A binder for this site has to cover two different surfaces at once: a helix with exposed leucines, valines and a tyrosine among charged residues, and a beta sheet that mixes hydrophobic and polar side chains. The target is a plant bHLH transcription factor with an ACT-like domain.

Target sequence: MDDTTILDKAKDYVENLQERVKELEQESGSNINMCNNKRTQNVNSNEYSCGTDDNLPVVQAKVLQREVLVIIYCEKQNGVILKILTHLENLHLSVVNSSVLQFGKSNLNITIVAQMGDGYKITVDELVKTLRLVISTQ

The starting binder, an 80-residue miniprotein: SKVRDLLMELLDIKKEMTEDPSDEYLFKRAARLKRKLEKFIDEVDPDSDDAKKARIALKLFNNFMVAIYQVRFYEILLSN

Co-folded model of the target and the binder:
């Protein structure tokens, strides 16, 4: 097998898996969107939400053994990746892998896998709250 | 060639991790492969075809690993 064929097969695996992630996001987003549906039911919220303040940033985190998966949807802004990484480092989370995807003209989907260091002591809920504040403080 | 061996190992790990995304042994193998790719890139001529291929492989590997973690996350979320 030549190198080009090996890379093409690897690319196919990645693309298939990313497609699976999109499917799971839709199933999961329907569940999360059920919590958000009450906000869209408010007529006044629709008028004010020309559509940015109530929907973003969205921060999710899950612990898998000693690793933390962080998923962030936010508006594109200079230095937002650095702010997120600096905050995680301050909490003693060591980033193992990260991915940044743009969607639309102005938004990012940031996904970070980090490993818990010895000094990591907060709950997932506290992590999410502090990340949301870090992203929103500008 | 050494780059071919690294690329074949990448395919093997991707196949096995797609089948069992929670296997801790596979994650340790993945970390070793990442380190091997990074070392290879540092050792070879950065303008060579082998370096270009290795950088593509490393990018694909990072994207694959993030996607695997996302699958695990959403599967846990949906099972609750």
């Amino acid at each position: 097998m030549d190198d080009t064929t090996i890379l093409d097969k690897a690319k196919d695996y990645v693309e298939n898996l990313q497609e699976r992630v999109k499917e799971l996001e839709q199933e999961s987003g329907s569940n999360i969107n059920m919590c958000n549906n009450k906000r869209t039911q408010n007529v006044n919220s629709n008028e004010y939400s020309c559509g940015t303040d109530d929907n973003l940033p969205v921060v999710q985190a899950k612990v898998l053994q000693r690793e933390v998966l962080v998923i962030i949807y936010c508006e594109k802004q200079n230095g937002v990746i650095l702010k997120i990484l600096t905050h995680l480092e301050n909490l003693h989370l060591s980033v193992v892998n990260s991915s940044v995807l743009q969607f639309g003209k102005s938004n990012l989907n940031i996904t970070i896998v980090a490993q818990m260091g010895d000094g990591y002591k907060i709950t997932v809920d506290e992590l999410v709250k502090t990340l949301r504040l870090v992203i929103s403080t500008q | 060639s050494k780059v071919r061996d690294l690329l074949m190992e990448l395919l093997d790990i991707k196949k096995e991790m797609t089948e069992d995304p929670s296997d801790e042994y596979l994650f340790k193998r993945a970390a070793r492969l990442k380190r091997k790719l990074e070392k290879f890139i540092d050792e070879v001529d950065p303008d060579s075809d082998d370096a270009k291929k290795a950088r593509i492989a490393l990018k694909l590997f990072n994207n694959f690993m993030v996607a695997i973690y996302q699958v695990r996350f959403y599967e846990i979320l949906l099972s609750n």

Binder helix 1 lies against the target helix, helix 2 touches the sheet, and helix 3 runs along both. All structures and outcomes here are computed, and none has been confirmed by experiment. Edits always refer to the binder, and each round is compared with the parent sequence, meaning the best design so far.

Grafting A57R+L78F onto the parent sequence greatly loosens its predicted grip. Binder Ala57 originally grazes target Leu7, while Leu78 rests on target Glu27 and Ser28. The variant has no reliable docked structure, so crowding by either larger side chain is only a guess.

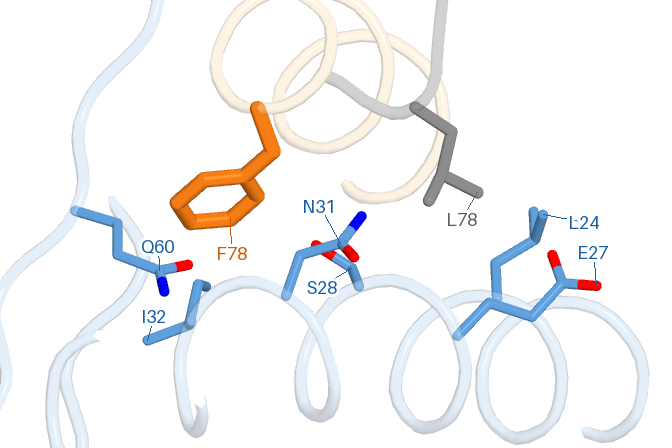
L78F overlaid on the parent pose near target Leu24, Glu27 and Ser28, with the old side chain gray, the new one orange and target residues blue. The close-ups each come from a single predicted structure, whose polar contacts are dashed; a bond that most other predictions lack is treated as absent in the text.

The R4S+L11Y+K53R change seems to hurt predicted binding. Binder Ser4 trades arginine's salt bridge to target Asp3 for a hydrogen bond and loses the bond to target Met1's backbone, while Arg53 keeps lysine's contacts. Tyr11 retains target Lys9 and Tyr13 but gives up Ile6 and Ala10, suggesting that leucine fits this helical surface better.

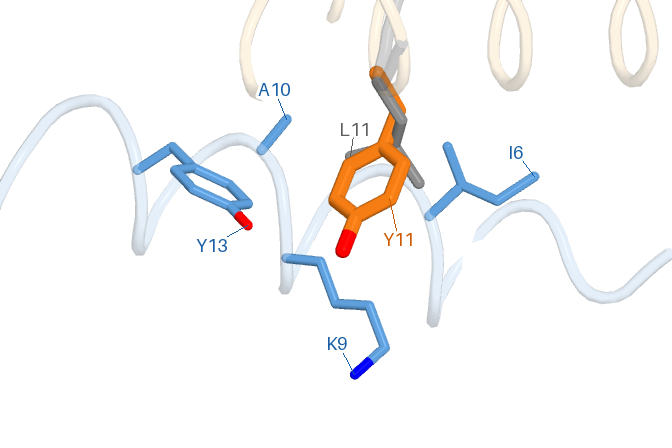
L11Y beside target Ile6, Lys9, Ala10 and Tyr13.

K14A+K15T+A57K probably impairs binding severely. In the parent, binder Lys14 and Lys15 both lie against target Tyr13, and Lys14 also hydrogen-bonds to the backbone of target Ala10. The variant cannot be placed confidently. Shortening them may uncover the tyrosine, but a long cation at binder position 57 is again a suspect.

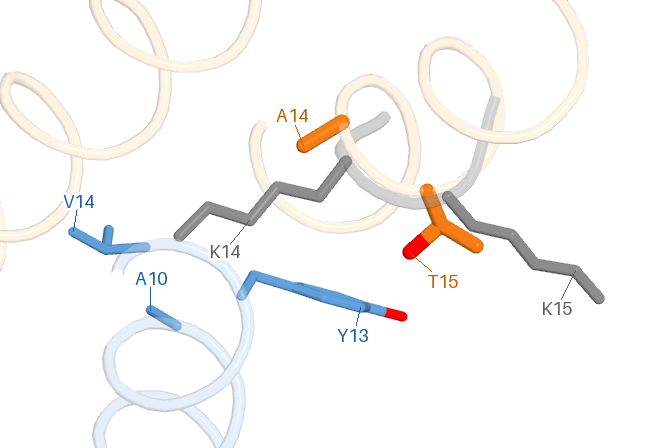
K14A+K15T near target Ala10, Tyr13 and Val14.

L7Y+F73E+N80W is likely a major setback, again with no dependable binding mode. Binder Leu7 had nestled against target Asp3, Ile6 and Leu7, and Phe73 against target Gln60, Lys62, Leu69 and Ile71; Asn80 had no lasting partner. A carboxylate beside those hydrophobic sheet residues could be costly, as could extra bulk at binder position 7.

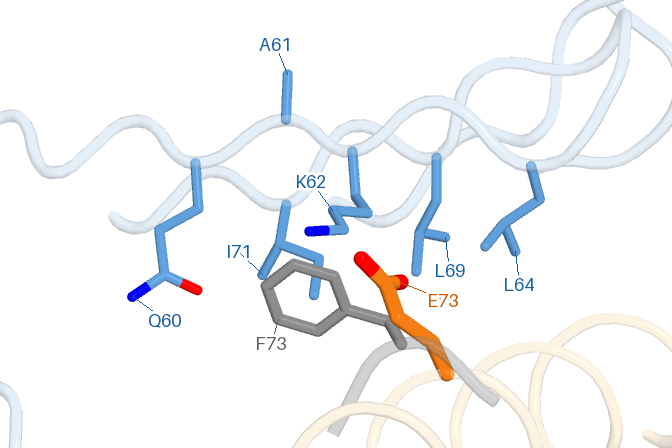
F73E overlaid on the parent pose near target Gln60, Lys62, Leu69 and Ile71.

For the K15E+F73Y+L77A variant, predicted affinity falls. Binder Glu15 lets go of target Tyr13, Tyr73 keeps only target Lys62 from phenylalanine's patch, and Ala77 loses a faint touch on target Ser28. Binder Leu11 also leaves target Tyr13, so thinner coverage of both helix and sheet may be responsible.

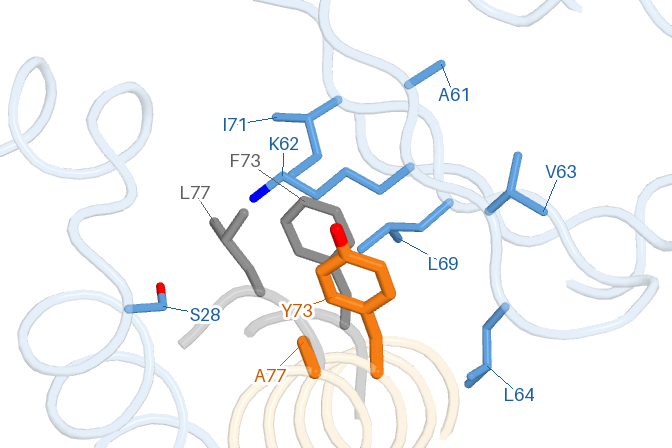
F73Y+L77A with target Ser28, Lys62, Leu69 and Ile71.

When I68V+Y69Q+F73Y is introduced, modelled binding declines and the binder shifts. Its Val68 still meets target Leu17, but Tyr73 holds only target Leu69. Binder Gln69 hydrogen-bonds to target Thr111, abandoning the tyrosine's contacts with target Glu67 and Val113. A flexible amide may be a poor substitute for a ring lying on the sheet.

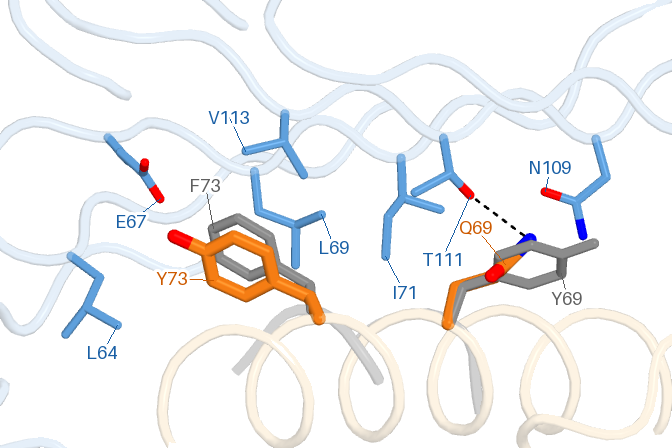
F73Y+Y69Q near target Glu67, Leu69, Thr111 and Val113, with the old binder overlaid on the new pose.

Grafting E24L+I76M onto the parent sequence leaves its predicted grip about the same. The binder repositions, with residue 24 moving from target Gln65 to Leu64 and Leu69, and residue 76 from target Lys62 to Gln60. The new hydrophobic packing may be offset by lost contacts with target Val14 and Asn97. The starting design remains the parent.

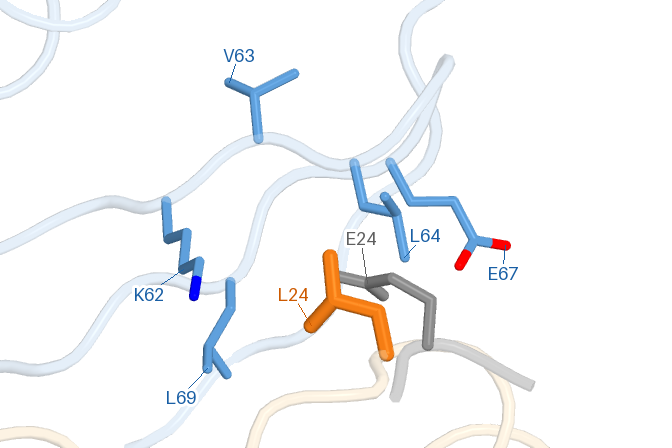
E24L near target Leu64 and Leu69, with the old binder overlaid on the new pose.

The K14F+Q70L change seems to help a great deal in the prediction, and this variant becomes the parent sequence. Binder Phe14 sacrifices lysine's backbone hydrogen bond but covers target Val14 as well as Ala10 and Tyr13. Leu70 stays on target Val21 and releases Thr111. Both edits put nonpolar side chains against nonpolar surface, which plausibly outweighs lost contacts with target Asn97 and Ser98, though their shares cannot be separated.

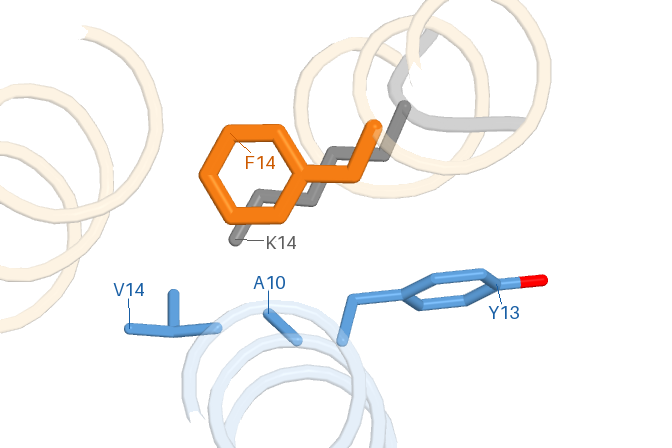
K14F against target Ala10, Tyr13 and Val14.

R4K+M65R+L78T probably impairs binding. Binder Lys4 keeps the bond to target Met1's backbone and pairs with target Asp3, while Arg65 replaces a glancing contact on target Asn97 with a salt bridge to Glu67. However, Thr78 leaves target Glu27 and Ser28, and binder Val71 and Glu75 lose target Arg20. The new ion pairs apparently fail to compensate.

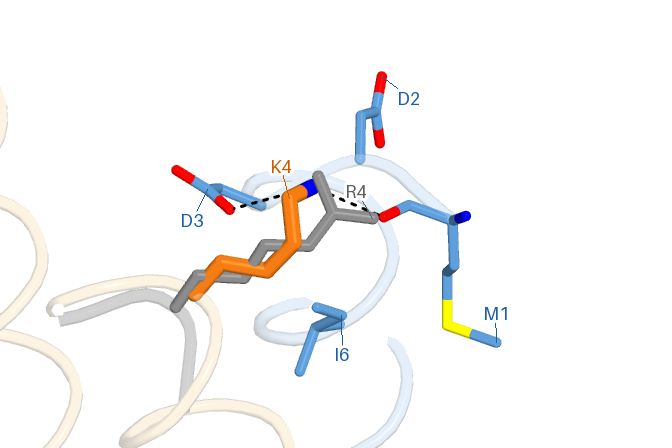
R4K beside target Met1, Asp2, Asp3 and Ile6.

K15E+F61H is likely a setback. Binder residue 15 still lies on target Tyr13, residue 61 has no stable partner before or after, and binder Asn62 even gains hydrogen bonds to the sheet. The contacts do not explain the decline.

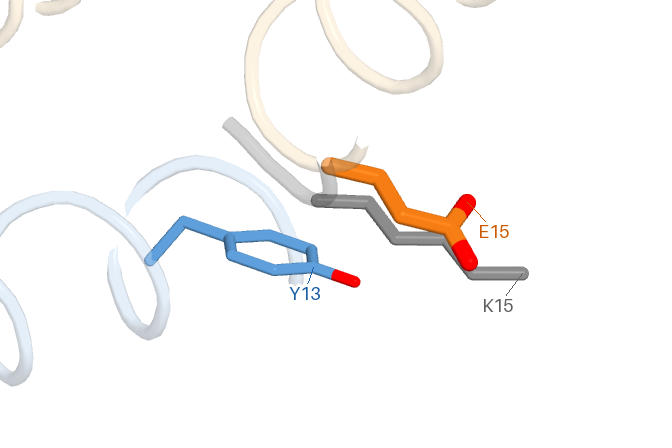
K15E next to target Tyr13.

For the T18S+F61H variant, computed affinity falls relative to the parent sequence. Binder Thr18 sits against target Tyr13, whereas serine, lacking the methyl group, only brushes it and target Arg20. His61 skims target Asn97, and nearby sheet contacts return. Reduced cover on the tyrosine could matter, but His61 is common to this decline and the previous one.

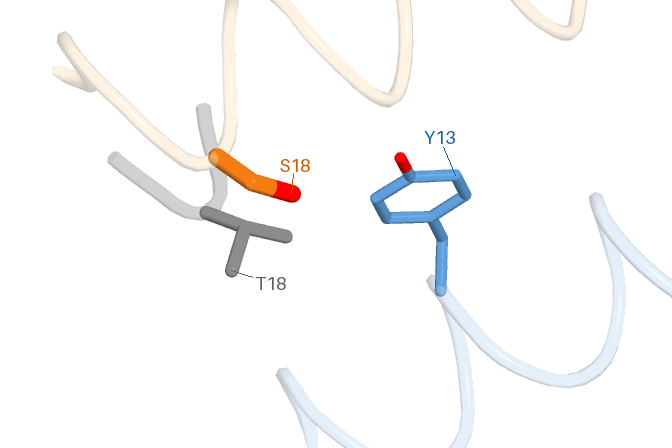
T18S next to target Tyr13.

When R4H+L70Q is introduced, predicted binding declines. Binder His4 hydrogen-bonds to target Asp3 in place of arginine's bond to Met1. Restored Gln70 touches target Val21 and Leu69, where leucine touched only Val21, but it brings a polar amide between hydrophobic groups. That fits a preference for leucine, although the histidine clouds the comparison.

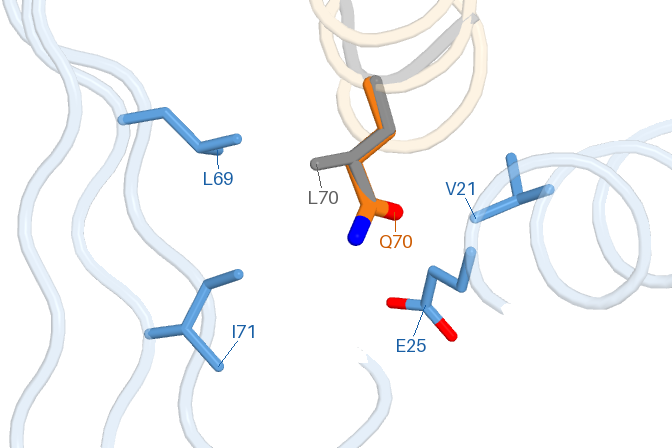
L70Q near target Val21 and Leu69, with the old binder overlaid on the new pose.

Grafting I56D+F64Y+V66S onto the parent sequence leaves its modelled grip essentially unchanged, so the edits are not kept. Binder Tyr64 covers target Tyr13, Val14 and Leu17 just as phenylalanine does. Asp56 and Ser66 retain only marginal contact with target Leu7 and Ser99, respectively, suggesting that the original packing there contributes little.

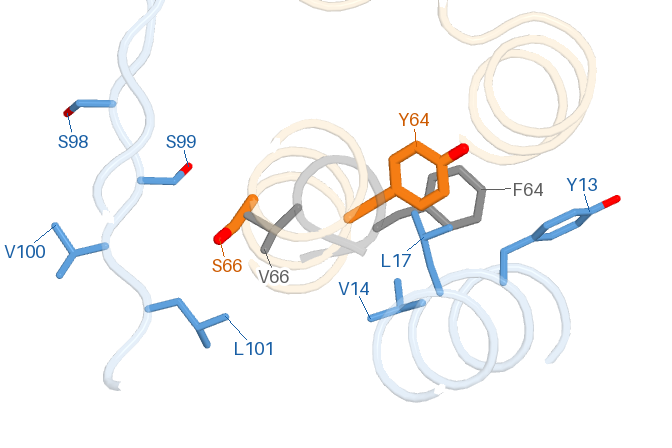
F64Y+V66S with target Tyr13, Val14, Leu17 and Ser99.

The F61H+F73Y+E75L change seems to help predicted binding greatly, making this the new parent sequence. Binder Leu75 forfeits glutamate's salt bridge to target Arg20 but offers target Leu24 a fully nonpolar partner. Tyr73 reaches target Lys62, where this parent's phenylalanine had no persistent contact, and His61 grazes target Asn97. Binder Lys34, Asn62 and Asn63 gain hydrogen bonds to target Val96's backbone, Asn97 and Ser99, respectively. F61H and F73Y both appeared in losing variants, so Leu75 is a tempting explanation, but the combination may be what counts.

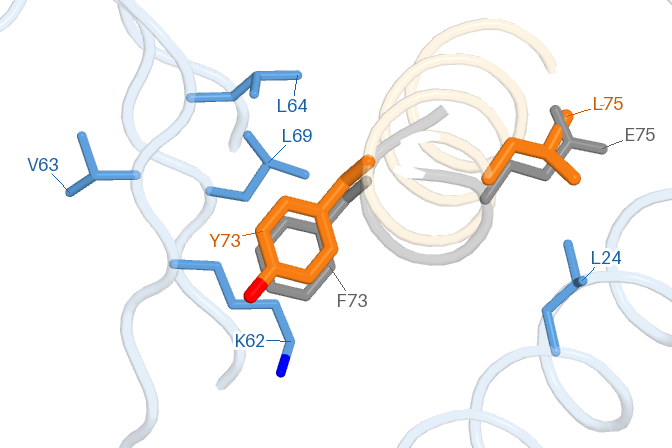
F73Y+E75L near target Leu24 and Lys62, with the old binder overlaid on the new pose.

L60I+L78V probably impairs binding. Binder Ile60 keeps target Lys11 but swaps Val14 for Ala10, and binder Phe14 loses that valine too. Val78 no longer holds target Glu27 and Ser28. Branching at the beta carbon may suit position 60 poorly, while valine may simply be too short at 78.

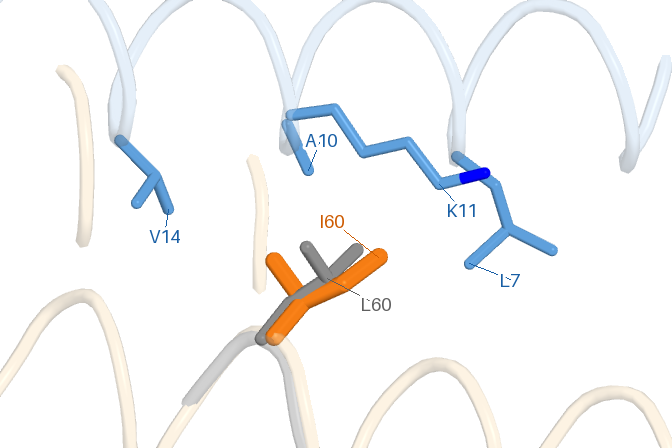
L60I among target Leu7, Ala10, Lys11 and Val14.

K15L+T18M+M65H is likely a large setback. Binder Leu15 stays on target Tyr13, Met18 engages it more fully than threonine, and His65 stays on target Asn97. The damage appears elsewhere: binder Asn62 and Asn63 lose their hydrogen bonds to the sheet, and Phe64 leaves target Tyr13. The edits may disturb how helix 3 seats.

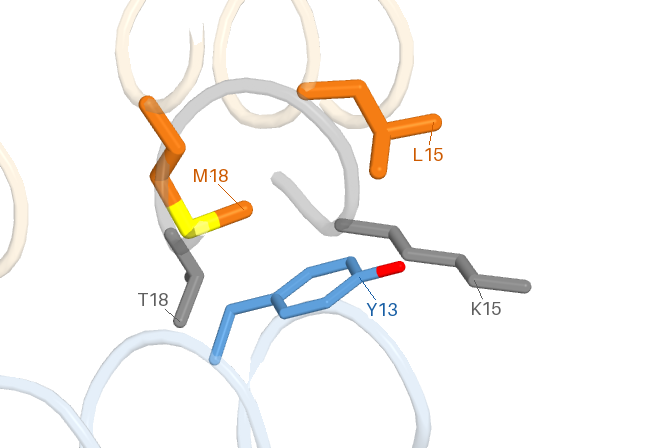
T18M+K15L around target Tyr13.

For the F64Y+L78I variant, predicted affinity stays roughly level, and the parent is retained. Binder Tyr64 again preserves the ring's contacts. Ile78 keeps target Glu27 and Ser28 and adds Leu24, suggesting that the shortcoming of valine and threonine there is reach rather than branching.

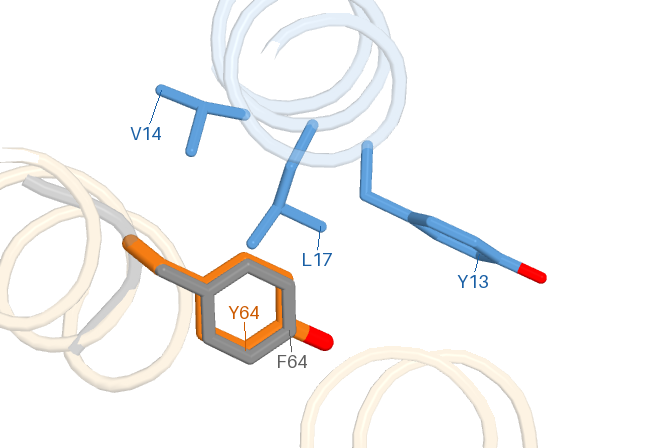
F64Y against target Tyr13, Val14 and Leu17.

When R4M+L70Y+L78V is introduced, computed binding declines sharply. Binder Met4 settles on target Asp3 and Ile6, which arginine only brushed. Tyr70 keeps target Val21 and Leu69, adds Ile71 and hydrogen-bonds to Glu25. Yet Val78 disengages, and binder Leu75 comes off target Leu24. The larger ring might prop this end of helix 3 away from the target.

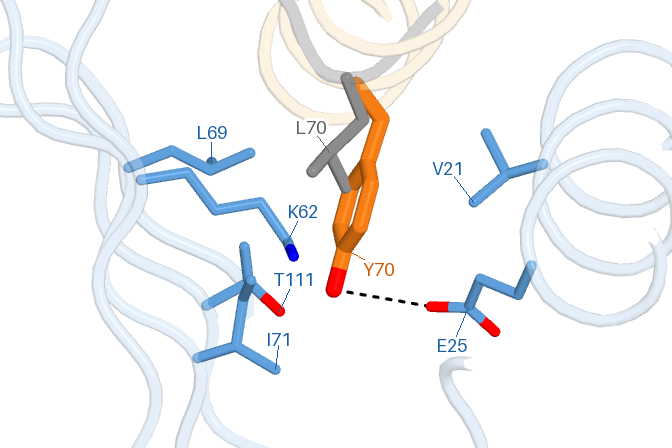
L70Y among target Val21, Glu25, Leu69 and Ile71.

Grafting Y69V+V71M+I76S onto the parent sequence greatly loosens its predicted grip, and the binder shifts. Its residue 69 moves from target Glu67 and Val113 to Leu85 and Ser98. Met71 keeps target Leu17 and Leu24 but loses Arg20, and Ser76 leaves target Leu64, scarcely reaching Val100. The hydrogen bonds to target Val96, Asn97 and Ser99 from binder Lys34, Asn62 and Asn63 disappear, suggesting that the original side chains help hold the binder in register.

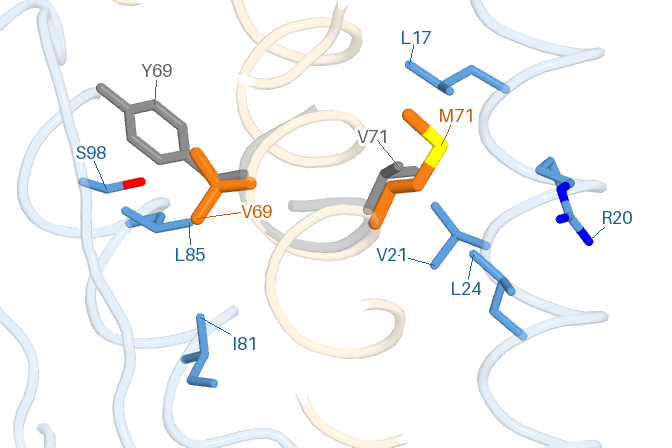
Y69V+V71M near target Leu17, Leu24, Leu85 and Ser98, with the old binder overlaid on the new pose.

The best design overall carries K14F+F61H+Q70L+F73Y+E75L. It is predicted to bind far better than the start, with a confidently modelled interface.

Its sequence: SKVRDLLMELLDIFKEMTEDPSDEYLFKRAARLKRKLEKFIDEVDPDSDDAKKARIALKLHNNFMVAIYLVRYYLILLSN

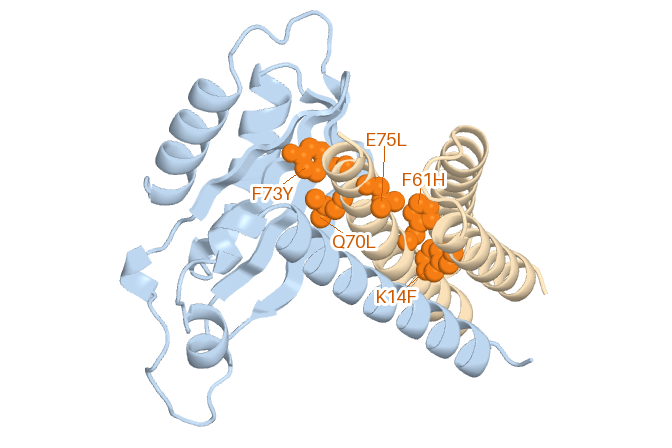
The final complex, with the target pale blue, the binder pale orange and side chains that differ from the start shown as orange spheres.

The predictions favor continuous nonpolar cover along the target helix. That means leucines at binder positions 7, 11 and 60, phenylalanine at 14, and phenylalanine or tyrosine at 64, spanning target Ile6 to Leu17. Farther along, they favor binder Leu70, Val71 and Leu75 over target Val21 and Leu24, with leucine or isoleucine at 78 to reach target Glu27 and Ser28.

On the sheet, the favored arrangement has binder Tyr69 on target Glu67 and Val113, Tyr73 on target Lys62, and Ile76 on target Leu64. Binder Lys34, Asn62 and Asn63 supply hydrogen bonds to the stretch from target Val96 to Ser99. Binder positions 56 and 66 look more forgiving.

Since every edit came with others, the warnings are inferences. At binder positions, the predictions argue against long cations at 57, glutamate at 15 or 73, loss of the ring at 69, tyrosine at 7, 11 or 70, and short side chains at 78. Extra salt bridges or hydrogen bonds are not expected to make up for lost packing along the target helix.